# A nanobody against a Vibrio scophthalmi DUF4123 protein: notes on the interface

## The site and the starting interface

The target was a DUF4123 domain-containing protein from Vibrio scophthalmi; the sequence used may be only one domain of it. The binder was a nanobody of 113 residues. No experiment was run: the structures were computed, and the effect of each sequence change was inferred from a structure prediction model's score for the interface.

Target: MKNDPAYLLVLDALRVPEAKQICGQESIEYSLLYSNTDWAAQLANSPICIKLSLHDAVHLKWVTEKVWASSGVIFEYENQVERERALGILPRNITIMGEDDRMLFLRFYSPKTLIDLAEHAEQDPIDYLLGHATTIHISPLYWDSCGFERINKTASNRFVEQCLFPTSLIEALMQ

Starting binder: DVQLVESGGGLVQPGGSLRLSCAASESITDSDVMAWYRQGPGEQRELVAVILGGDIIHYADSVKGRFTISRDNAKNMVYLLMSNLRPEDTAVYYCNRIYRGPWGQGTQVTVSS

Computed backbone of the complex, before any changes:
């Protein structure tokens, strides 16, 4: 159980406003991505980070319903310890810094963003955004239509503490 | 990666039944999410049924009441029992372990009189 993979569903709760209510009704633990960050004034608009069991009702919705599927991605961790460690650093993904000093607000919980990363990013940006995660998954609903399932960490146990994103990648992500 | 091999397809008349089997190369546990998909001629692959650990099951509307997904973890098997088959059920059926492994070759089901 402690050595099983652990999951976070990072979900745009504005697009699926019922998500928080379902979590409350099902006793599913979640936190607000913007809590204790520079974006705390926008807490009402915050994405949520759901500590996901694959048995949860919200997991079923994310696998089977289009709006849920397009509104979030699942971060996979080696175990619960790594997931807890990751919650402390995940907010760094909200804004990324380019080599050209541009700061980009990144919807890293969007499937489109992951597809763009898979097409354009090199090792450091990928591993920076994964943090402690081994993998980020998009919903199975989009695997066939997108030709894309997941981004894996580029090397086992790699952790990138700081990353300046190449200009070409920033431009791809801004489109 | 877990390899999955589908079998049990064939030609069947409308109203008939088939049981599809999916053999996994590694142990399947209740923590695994297993699904059946199908792909008809010229169509995208669509979800047919999914079983999450703890007996949480979802069916596509088009098959609800006619198909039953199940698993036997002791045998590393996942099943799709298909009843009251219709011509529109004709497709290649794929088993998938969500988050793990590639797609298999699938098994053809043809429903025709």
């Amino acid at each position: 159980m402690k050595n099983d993979p652990a999951y976070l569903l990072v979900l745009d709760a504005l697009r699926v406003p019922e998500a928080k209510q379902i979590c409350g009704q099902e006793s599913i633990e979640y936190s607000l991505l913007y809590s204790n960050t520079d974006w705390a004034a926008q807490l009402a608009n915050s994405p949520i980070c759901i500590k996901l069991s694959l048995h949860d009702a919200v997991h079923l919705k994310w696998v089977t319903e289009k709006v849920w599927a397009s509104s979030g991605v699942i971060f996979e961790y080696e175990n619960q310890v790594e997931r807890e460690r990751a919650l402390g650093i995940l907010p760094r993904n909200i804004t990324i810094m380019g080599e050209d000093d541009r700061m980009l607000f990144l919807r890293f919980y969007s499937p489109k963003t992951l597809i763009d990363l898979a097409e354009h990013a090199e090792q450091d940006p990928i591993d920076y955004l994964l943090g402690h995660a081994t993998t980020i998954h998009i919903s199975p609903l989009y695997w066939d239509s997108c030709g894309f399932e997941r981004i894996n960490k580029t090397a086992s146990n790699r952790f990138v503490e700081q990353c300046l994103f190449p200009t070409s990648l920033i431009e791809a992500l801004m489109q | 990666d877990v390899q999955l091999v589908e079998s049990g397809g064939g030609l069947v008349q409308p109203g008939g039944s088939l049981r599809l089997s999916c053999a996994a190369s590694e142990s399947i546990t209740d923590s695994d999410v297993m699904a059946w998909y199908r792909q008809g001629p010229g169509e995208q692959r669509e979800l047919v049924a999914v079983i999450l650990g703890g007996d949480i099951i979802h069916y596509a509307d088009s098959v609800k009441g006619r198909f039953t997904i199940s698993r036997d973890n002791a045998k590393n098997m996942v099943y799709l029992l298909m009843s009251n088959l219709r011509p529109e059920d004709t497709a290649v059926y794929y088993c998938n372990r969500i988050y793990r492994g590639p797609w298999g070759q699938g098994t053809q089901v043809t429903v025709s009189s």

Residues are numbered sequentially along each chain as shown, so the binder's numbers may differ from standard antibody numbering.

The chemical problem at this site was its mixed character. The target offered greasy side chains (Leu54, Leu60, Trp62, Val63, Pro140, Trp143), and set among them were histidines (His55, His59, His137) and charged residues (Glu76, Asp144, Glu149, Arg150). A binder had to cover the greasy surface without leaving the polar groups unanswered.

In the starting model, the binder's CDR1 placed Val33 against target Leu54. From CDR2, Leu52 covered target His55, His59 and Leu60, the backbone of Gly53 hydrogen-bonded to His55, and His58 lay on Leu60 and Thr64. From CDR3, Ile98 met target Pro140 and Trp143, Tyr99 sat among Leu54, His59, Trp62 and His137 with a hydrogen bond to His59, and Arg100 formed a salt bridge with Glu76. Framework residues closed the edge: Gln44 touched target Ser145, Arg45 engaged Asp144, partly through its backbone, and Trp103 rested on Trp143 and hydrogen-bonded to Glu149.

## CDR2 position 50 and the CDR3 loop

Trial 1 combined two swaps, V50W in CDR2 and I98S in CDR3. The likely effect of V50W/I98S is that binding gets much weaker, so the baseline was kept. In the baseline, the binder's Val50 only grazed target Leu60 and Thr64, while Ile98 lay against Pro140 and Trp143. The model gave no trustworthy placement for either new side chain. Tryptophan is far bulkier than valine and serine is far less greasy than isoleucine; either change could have hurt, and the trial could not separate them.

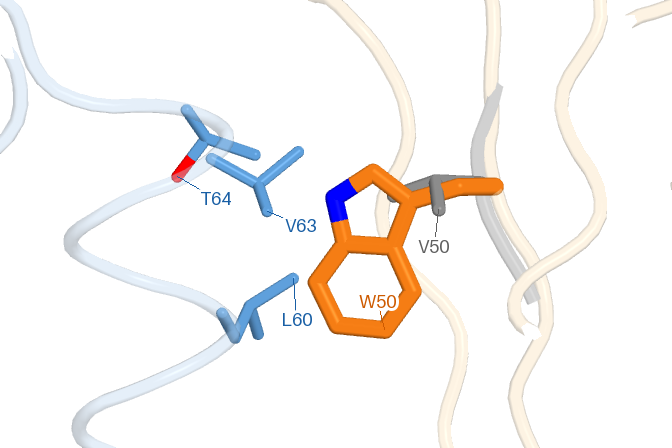
V50W, with the old side chain in gray, the new one in orange and the target's Leu60, Val63 and Thr64 in blue; the variant is laid onto the earlier design's pose. The close-ups each come from a single predicted structure, whose polar contacts are dashed; some don't hold up in repeat predictions, and the text doesn't count them.

Trial 2 made a single swap in CDR3, Y99Q, an aromatic residue for a polar amide. All told, the Y99Q variant was predicted to bind the target much more weakly, and the baseline stood. Tyr99 of the binder had touched target Leu54, His59, Trp62 and His137 and hydrogen-bonded to His59. Gln99 could not be placed reliably. A likely reason is that glutamine has no aromatic ring to offer this largely greasy and aromatic pocket.

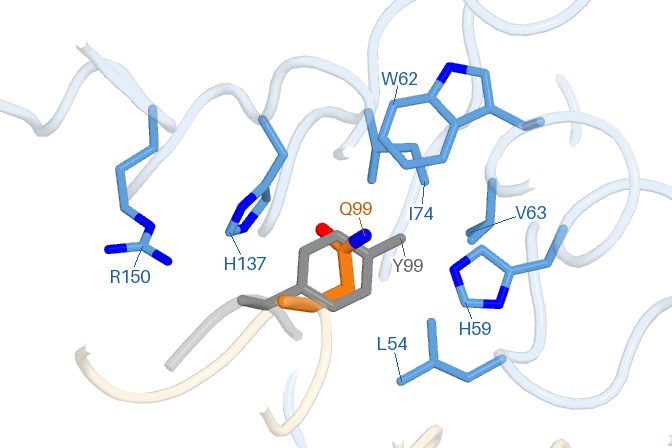
Y99Q, shown with the target's Leu54, His59, Trp62, Val63, Ile74, His137 and Arg150.

## CDR1 edge and the CDR3 tyrosine

Trial 3 paired S31G in CDR1 with Y99S in CDR3. S31G/Y99S, when placed in the baseline, was predicted to shift binding to the target unfavorably, by a plain margin, and was not carried forward. The binder's Ser31 had only brushed target Leu54 and His55, whereas Tyr99 held the broad set of contacts described above. Neither replacement had a dependable position in the model. The loss of the large tyrosine side chain is the likelier cause, though the pairing leaves that unproven.

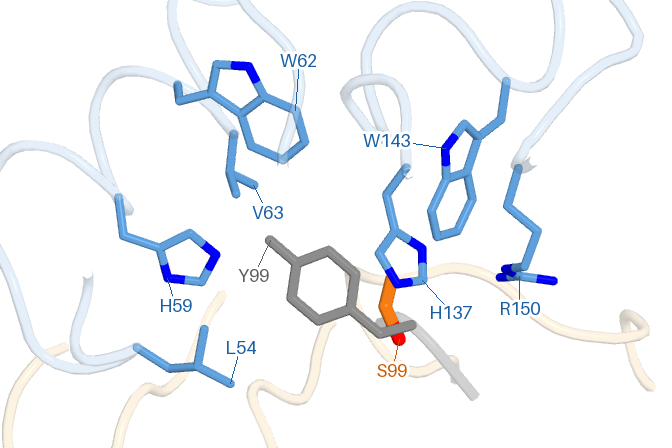
Y99S, shown with the target's Leu54, His59, Trp62, Val63, His137, Trp143 and Arg150; the variant is laid onto the earlier design's pose.

Trial 4 tested D30E in CDR1, which kept the negative charge and lengthened the side chain. Once D30E was introduced, the predicted interaction between this binder and the target persisted almost unaltered, and the baseline was left as it was. Asp30 of the binder had made only marginal contact with target His55, and Glu30 made no lasting contact at all. With so little at stake here and the charge preserved, a near-neutral result is unsurprising.

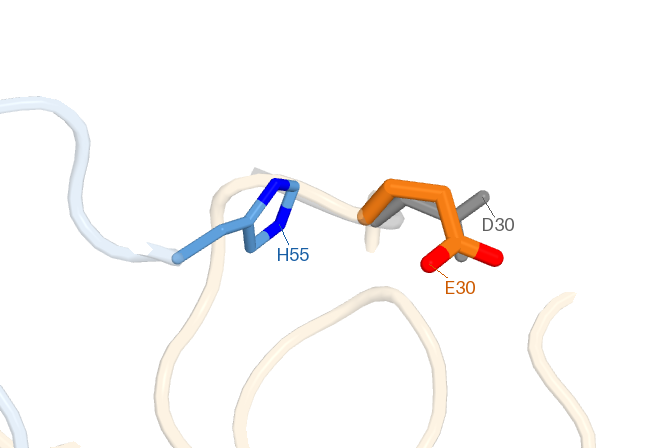
D30E, shown with the target's His55.

Trial 5 returned to CDR3 with Y99N, a short polar amide in place of tyrosine. As a result of Y99N, much of the predicted affinity toward the target was lost, and the baseline did not change. The binder's Tyr99 had its hydrogen bond to target His59 and its contacts with Leu54, Trp62 and His137; Asn99 had no pose that could be relied on. Asparagine is smaller than tyrosine and lacks its ring, so it probably could not cover the same surface.

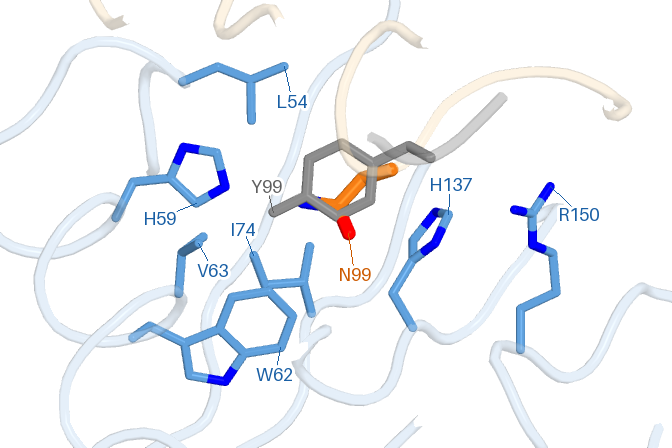
Y99N, shown with the target's Leu54, His59, Trp62, Val63, Ile74, His137 and Arg150.

Trial 6 put a greasy side chain on CDR1 with S31L. The S31L variant, modelled in complex with the target, was seemingly not much different as a binder, so the baseline was retained. Ser31 had skimmed target Leu54 and His55; Leu31 skimmed Asp4 and Leu54 instead. Elsewhere, the binder's Leu52 let go of target Leu60. The new side chain found no substantial partner, which may be why its added greasiness bought nothing.

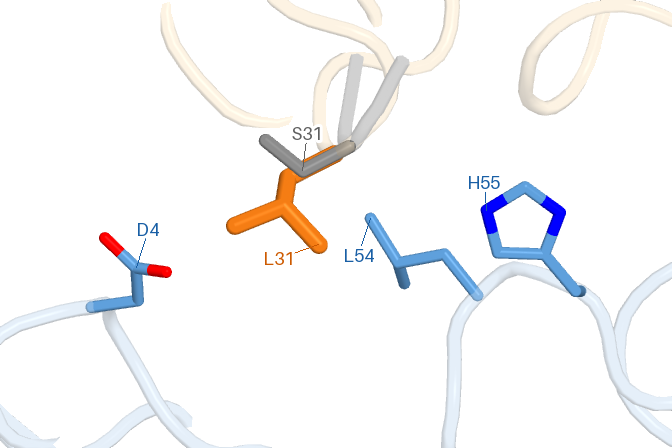
S31L, shown with the target's Asp4, Leu54 and His55.

## The CDR3 tip

Trial 7 placed two large aromatic residues in CDR3, N96F and I98W. The likely effect of N96F/I98W is that binding gets weaker, plainly so, and the pair was dropped. In the baseline, the binder's Asn96 had grazed target Trp143, and Ile98 had lain on Pro140 and Trp143. The model was unsure where either new ring belonged. Crowding by the added bulk is a reasonable guess, but the two swaps cannot be told apart.

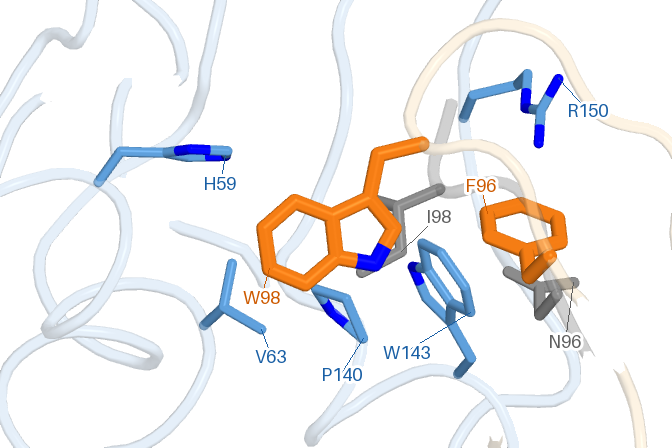
I98W and N96F, shown with the target's His59, Val63, Pro140, Trp143 and Arg150.

Trial 8 made a subtle change at the same CDR3 position, I98L, which kept the size and greasiness and altered only the branching. All told, the I98L variant was predicted to bind the target much more strongly, and it became the new baseline. Where Ile98 had met target Pro140 and Trp143, Leu98 met Val63 and Pro140. Tyr99 of the binder now reached Trp143, and Gln44 reached Asp144. The different shape of leucine may have let the neighboring side chains settle better.

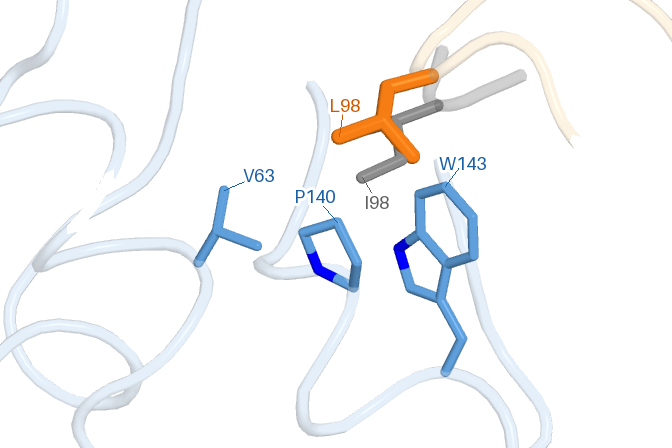
I98L, shown with the target's Val63, Pro140 and Trp143.

Trial 9 joined S31N in CDR1 to Y99W in CDR3, trading one aromatic residue for a larger one. S31N/Y99W, when placed in the baseline, was predicted to shift binding to the target very unfavorably, and the baseline stayed. By this point the binder's Tyr99 touched target Leu54, His59, Trp62, His137, Pro140 and Trp143, with its hydrogen bond to His59 intact. Neither Asn31 nor Trp99 settled into a credible position. Tryptophan may be too large for this pocket, though S31N could also have contributed.

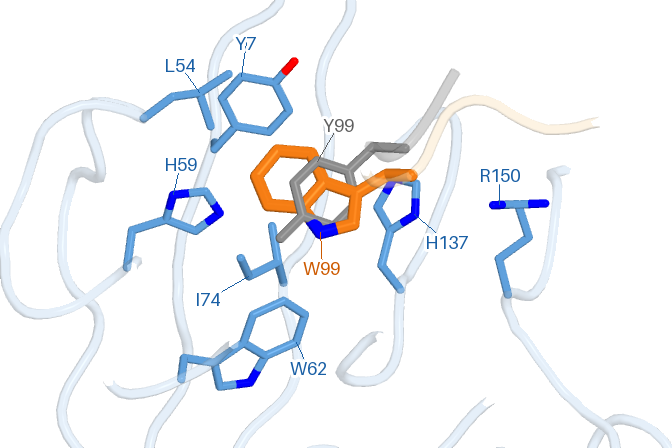
Y99W, shown with the target's Tyr7, Leu54, His59, Trp62, Ile74, His137 and Arg150.

Trial 10 tried Y99L, greasy but not aromatic. Once Y99L was introduced, the predicted interaction between this binder and the target weakened greatly, so the swap was left out. Leu99 did find target Tyr7, Trp62 and His137, but the hydrogen bond to His59 was gone. The binder's Gln44 also lost Ser145, and its Leu98 lost Pro140. Leucine cannot form a side-chain hydrogen bond, which suggests that greasy contact alone was not enough here.

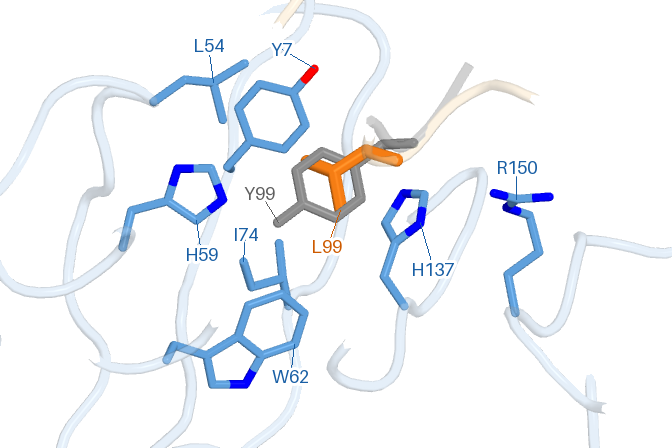
Y99L, shown with the target's Tyr7, Leu54, His59, Trp62, Ile74, His137 and Arg150.

## CDR2 and CDR1 against the target's helix and loop

Trial 11 moved to CDR2 with H58V. As a result of H58V, much of the predicted affinity toward the target was lost, and the baseline held. The binder's His58 had covered target Leu60 and Thr64; Val58 kept only Thr64. Farther off, Gln44 lost Ser145, Arg45 lost a salt bridge with Asp144, and Tyr99 lost Trp143. Valine is smaller than histidine, which may explain the missing contact with Leu60.

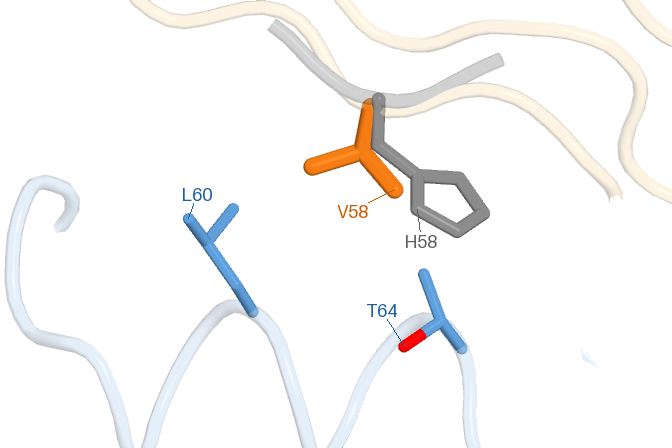
H58V, shown with the target's Leu60 and Thr64.

Trial 12 tested V33Q in CDR1, a polar side chain for a greasy one. The V33Q variant, modelled in complex with the target, was seemingly a much weaker binder, and the baseline remained. Gln33 still lay against target Leu54, just as Val33 had. The losses were elsewhere in the binder: the hydrogen bond from the backbone of Asp30 to His55, the salt bridge from Arg45 to Asp144, and the contact of Leu98 with Val63. A polar amide is a poor match for a leucine, which may have unsettled the fit.

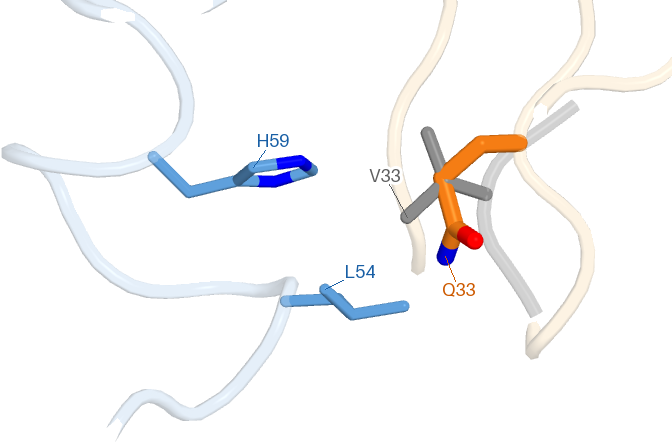
V33Q, shown with the target's Leu54 and His59.

Trial 13 paired D30S in CDR1 with G53P in CDR2. The likely effect of D30S/G53P is that binding gets much stronger, and both swaps entered the baseline. In the old baseline, the backbones of the binder's Asp30 and Gly53 had each hydrogen-bonded to target His55. Both bonds disappeared: Ser30 had no stable contact, while Pro53 lay on Leu54. Tyr99 gave up Leu54 and Trp143. The contact count alone does not explain the gain; proline's greasy surface and rigidity may have helped, but this trial could not separate the two swaps.

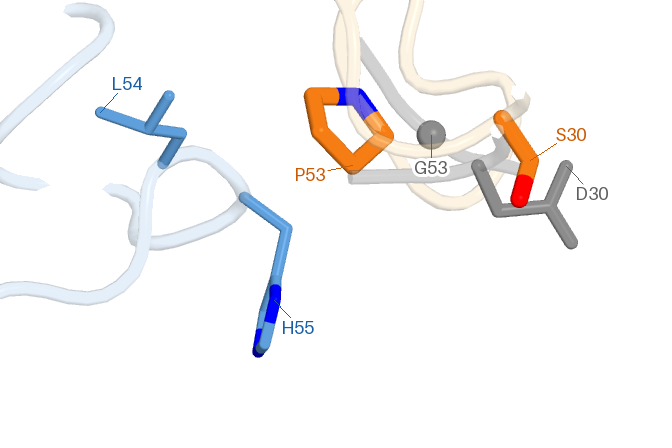
G53P and D30S, shown with the target's Leu54 and His55.

## The CDR3 arginine and tyrosine

Trial 14 exchanged a charged side chain for a greasy one in CDR3, R100L. All told, the R100L variant was predicted to bind the target more weakly, by a plain margin, and the baseline was kept. The binder's Arg100 had formed a salt bridge with target Glu76 and a hydrogen bond to Tyr7. Leu100 did neither and merely brushed Arg150. The loss of a positive charge facing an acidic residue is the likely reason.

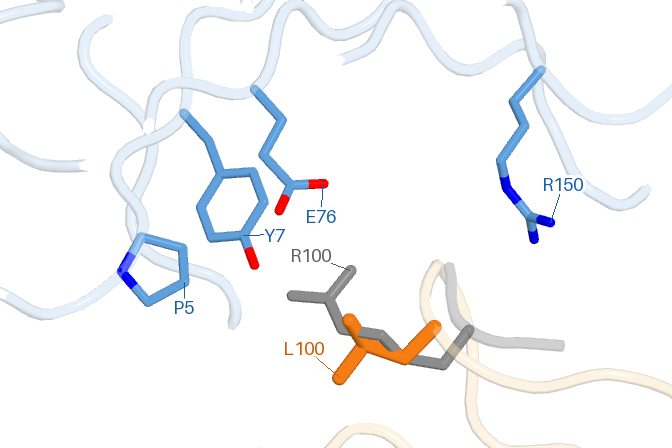
R100L, shown with the target's Pro5, Tyr7, Glu76 and Arg150.

Trial 15 tried Y99M, a long, flexible and greasy side chain. Y99M, when placed in the baseline, was predicted to shift binding to the target very unfavorably, and it went no further. The binder's Tyr99 had touched target His59, Trp62 and His137 and hydrogen-bonded to His59. Met99 touched Tyr7, Leu54, His59 and His137 but made no hydrogen bond. Asn96 and Leu98 both gained Trp143, while Gln44 lost Ser145. Methionine supplies grease but neither a ring nor a hydroxyl, and the extra contacts evidently did not compensate.

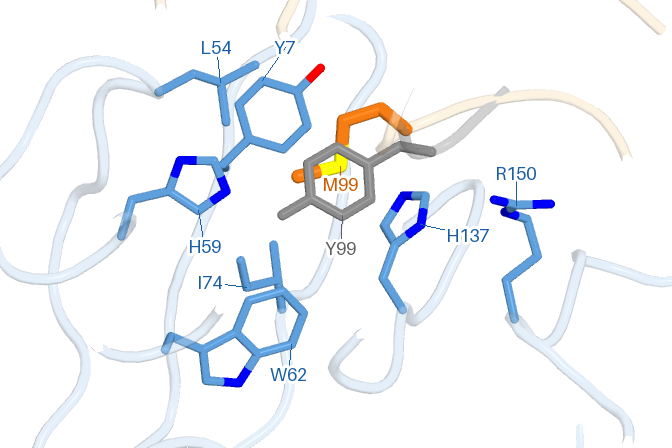
Y99M, shown with the target's Tyr7, Leu54, His59, Trp62, Ile74, His137 and Arg150.

## The CDR2 loop

Trial 16 revisited CDR2 with P53S. Once P53S was introduced, the predicted interaction between this binder and the target weakened greatly, and Pro53 stayed in the baseline. The binder's Pro53 had rested on target Leu54. Ser53 turned to His55 instead, touching it and forming a hydrogen bond, while Tyr99 picked up Leu54. Serine is polar and more flexible than proline, so the new hydrogen bond may not have repaid the lost greasy contact and stiffness.

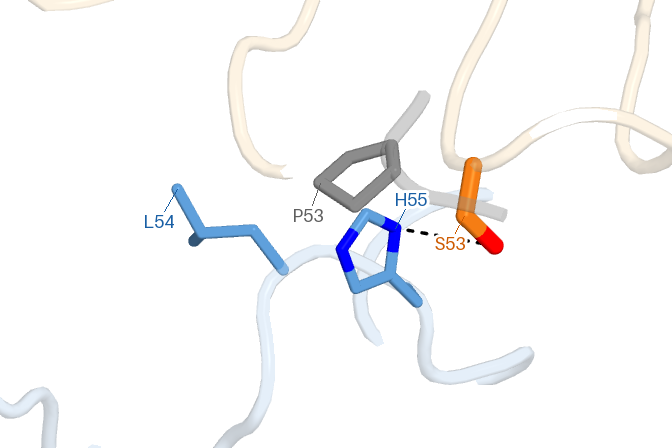
P53S, shown with the target's Leu54 and His55.

Trial 17 changed the neighboring CDR2 residue with L52S. As a result of L52S, much of the predicted affinity toward the target was lost, and the baseline was unchanged. The binder's Leu52 had lain firmly on target Leu60; Ser52 only grazed Leu54 and Leu60. Val33 gained His59 and Tyr99 gained Leu54, but Arg100 lost its hydrogen bond to Tyr7. A small polar side chain probably covers the target's leucine too poorly.

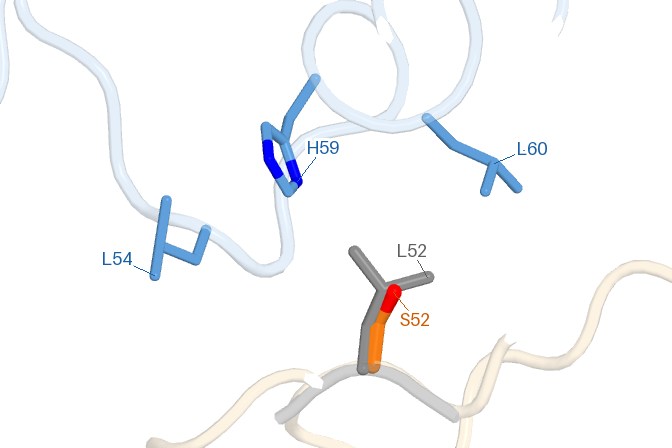
L52S, shown with the target's Leu54, His59 and Leu60.

## The end of CDR3

Trial 18 combined L98W with G101S, both in CDR3. The L98W/G101S variant, modelled in complex with the target, was seemingly a much weaker binder, and neither swap was adopted. The binder's Leu98 had met target Val63 and Pro140; Trp98 met those two and also His59 and Trp143. Gly101 had grazed Arg150, and Ser101 lost even that. Tyr99 gained Leu54, while Gln44 lost Asp144. The contacts at position 98 grew, so they do not account for the result; strain from the larger ring is possible, as is an effect of G101S.

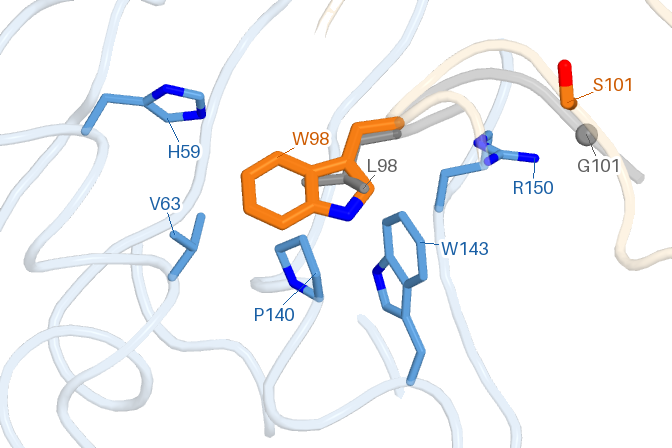
L98W and G101S, shown with the target's His59, Val63, Pro140, Trp143 and Arg150.

## The final design

The best design overall was the baseline set in trial 13, which carried D30S, G53P and I98L. It was predicted to bind much more strongly than the starting binder, and its modelled interface was confident. Whether it binds in reality is unknown.

Final binder: DVQLVESGGGLVQPGGSLRLSCAASESITSSDVMAWYRQGPGEQRELVAVILPGDIIHYADSVKGRFTISRDNAKNMVYLLMSNLRPEDTAVYYCNRLYRGPWGQGTQVTVSS

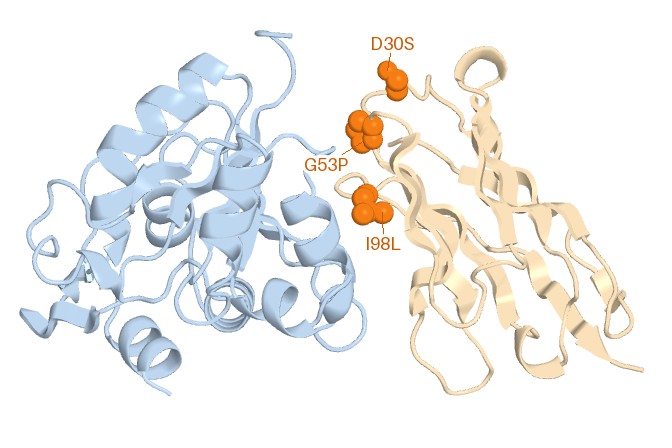
The whole final complex, with the target in pale blue, the binder in pale orange and the side chains that differ from the start as orange spheres.

## What this target wants from a binder

The predictions favored a tyrosine at binder position 99 above all. Glutamine, asparagine, leucine and methionine each fared much worse there on their own, and serine and tryptophan fared worse alongside a change at position 31. Together these results suggest that the pocket around target His59, Trp62 and His137 wants both a ring and a hydrogen bond to His59, and that grease or polarity alone falls short.

Around it, the predictions favored greasy side chains of modest size. Leucine at 98 did better than isoleucine against target Val63 and Pro140; serine and tryptophan also did poorly at 98, but only in company with other swaps. Leucine at 52, facing target Leu60, and valine at 33, facing Leu54, were each preferred to a polar replacement. At 53, proline against Leu54 was clearly preferred to serine, while its advantage over the original glycine was seen only together with D30S.

Two positions called for something other than pure grease. Arginine at 100 suited target Glu76 and Tyr7, and leucine there cost binding. Histidine at 58, over Leu60 and Thr64, was preferred to the smaller valine.

The CDR1 edge was more forgiving: D30E and S31L each changed little. Positions 50, 96 and 101 were altered only in pairs, so their own preferences remain open. Gln44, Arg45, Ile56 and Trp103 made contacts in the final model but were never varied, so keeping them is a cautious choice, not a tested one. The main things to avoid, on these predictions, are replacing Tyr99, putting polar side chains over the target's leucines, removing the charge at 100, and judging a swap by its number of contacts alone.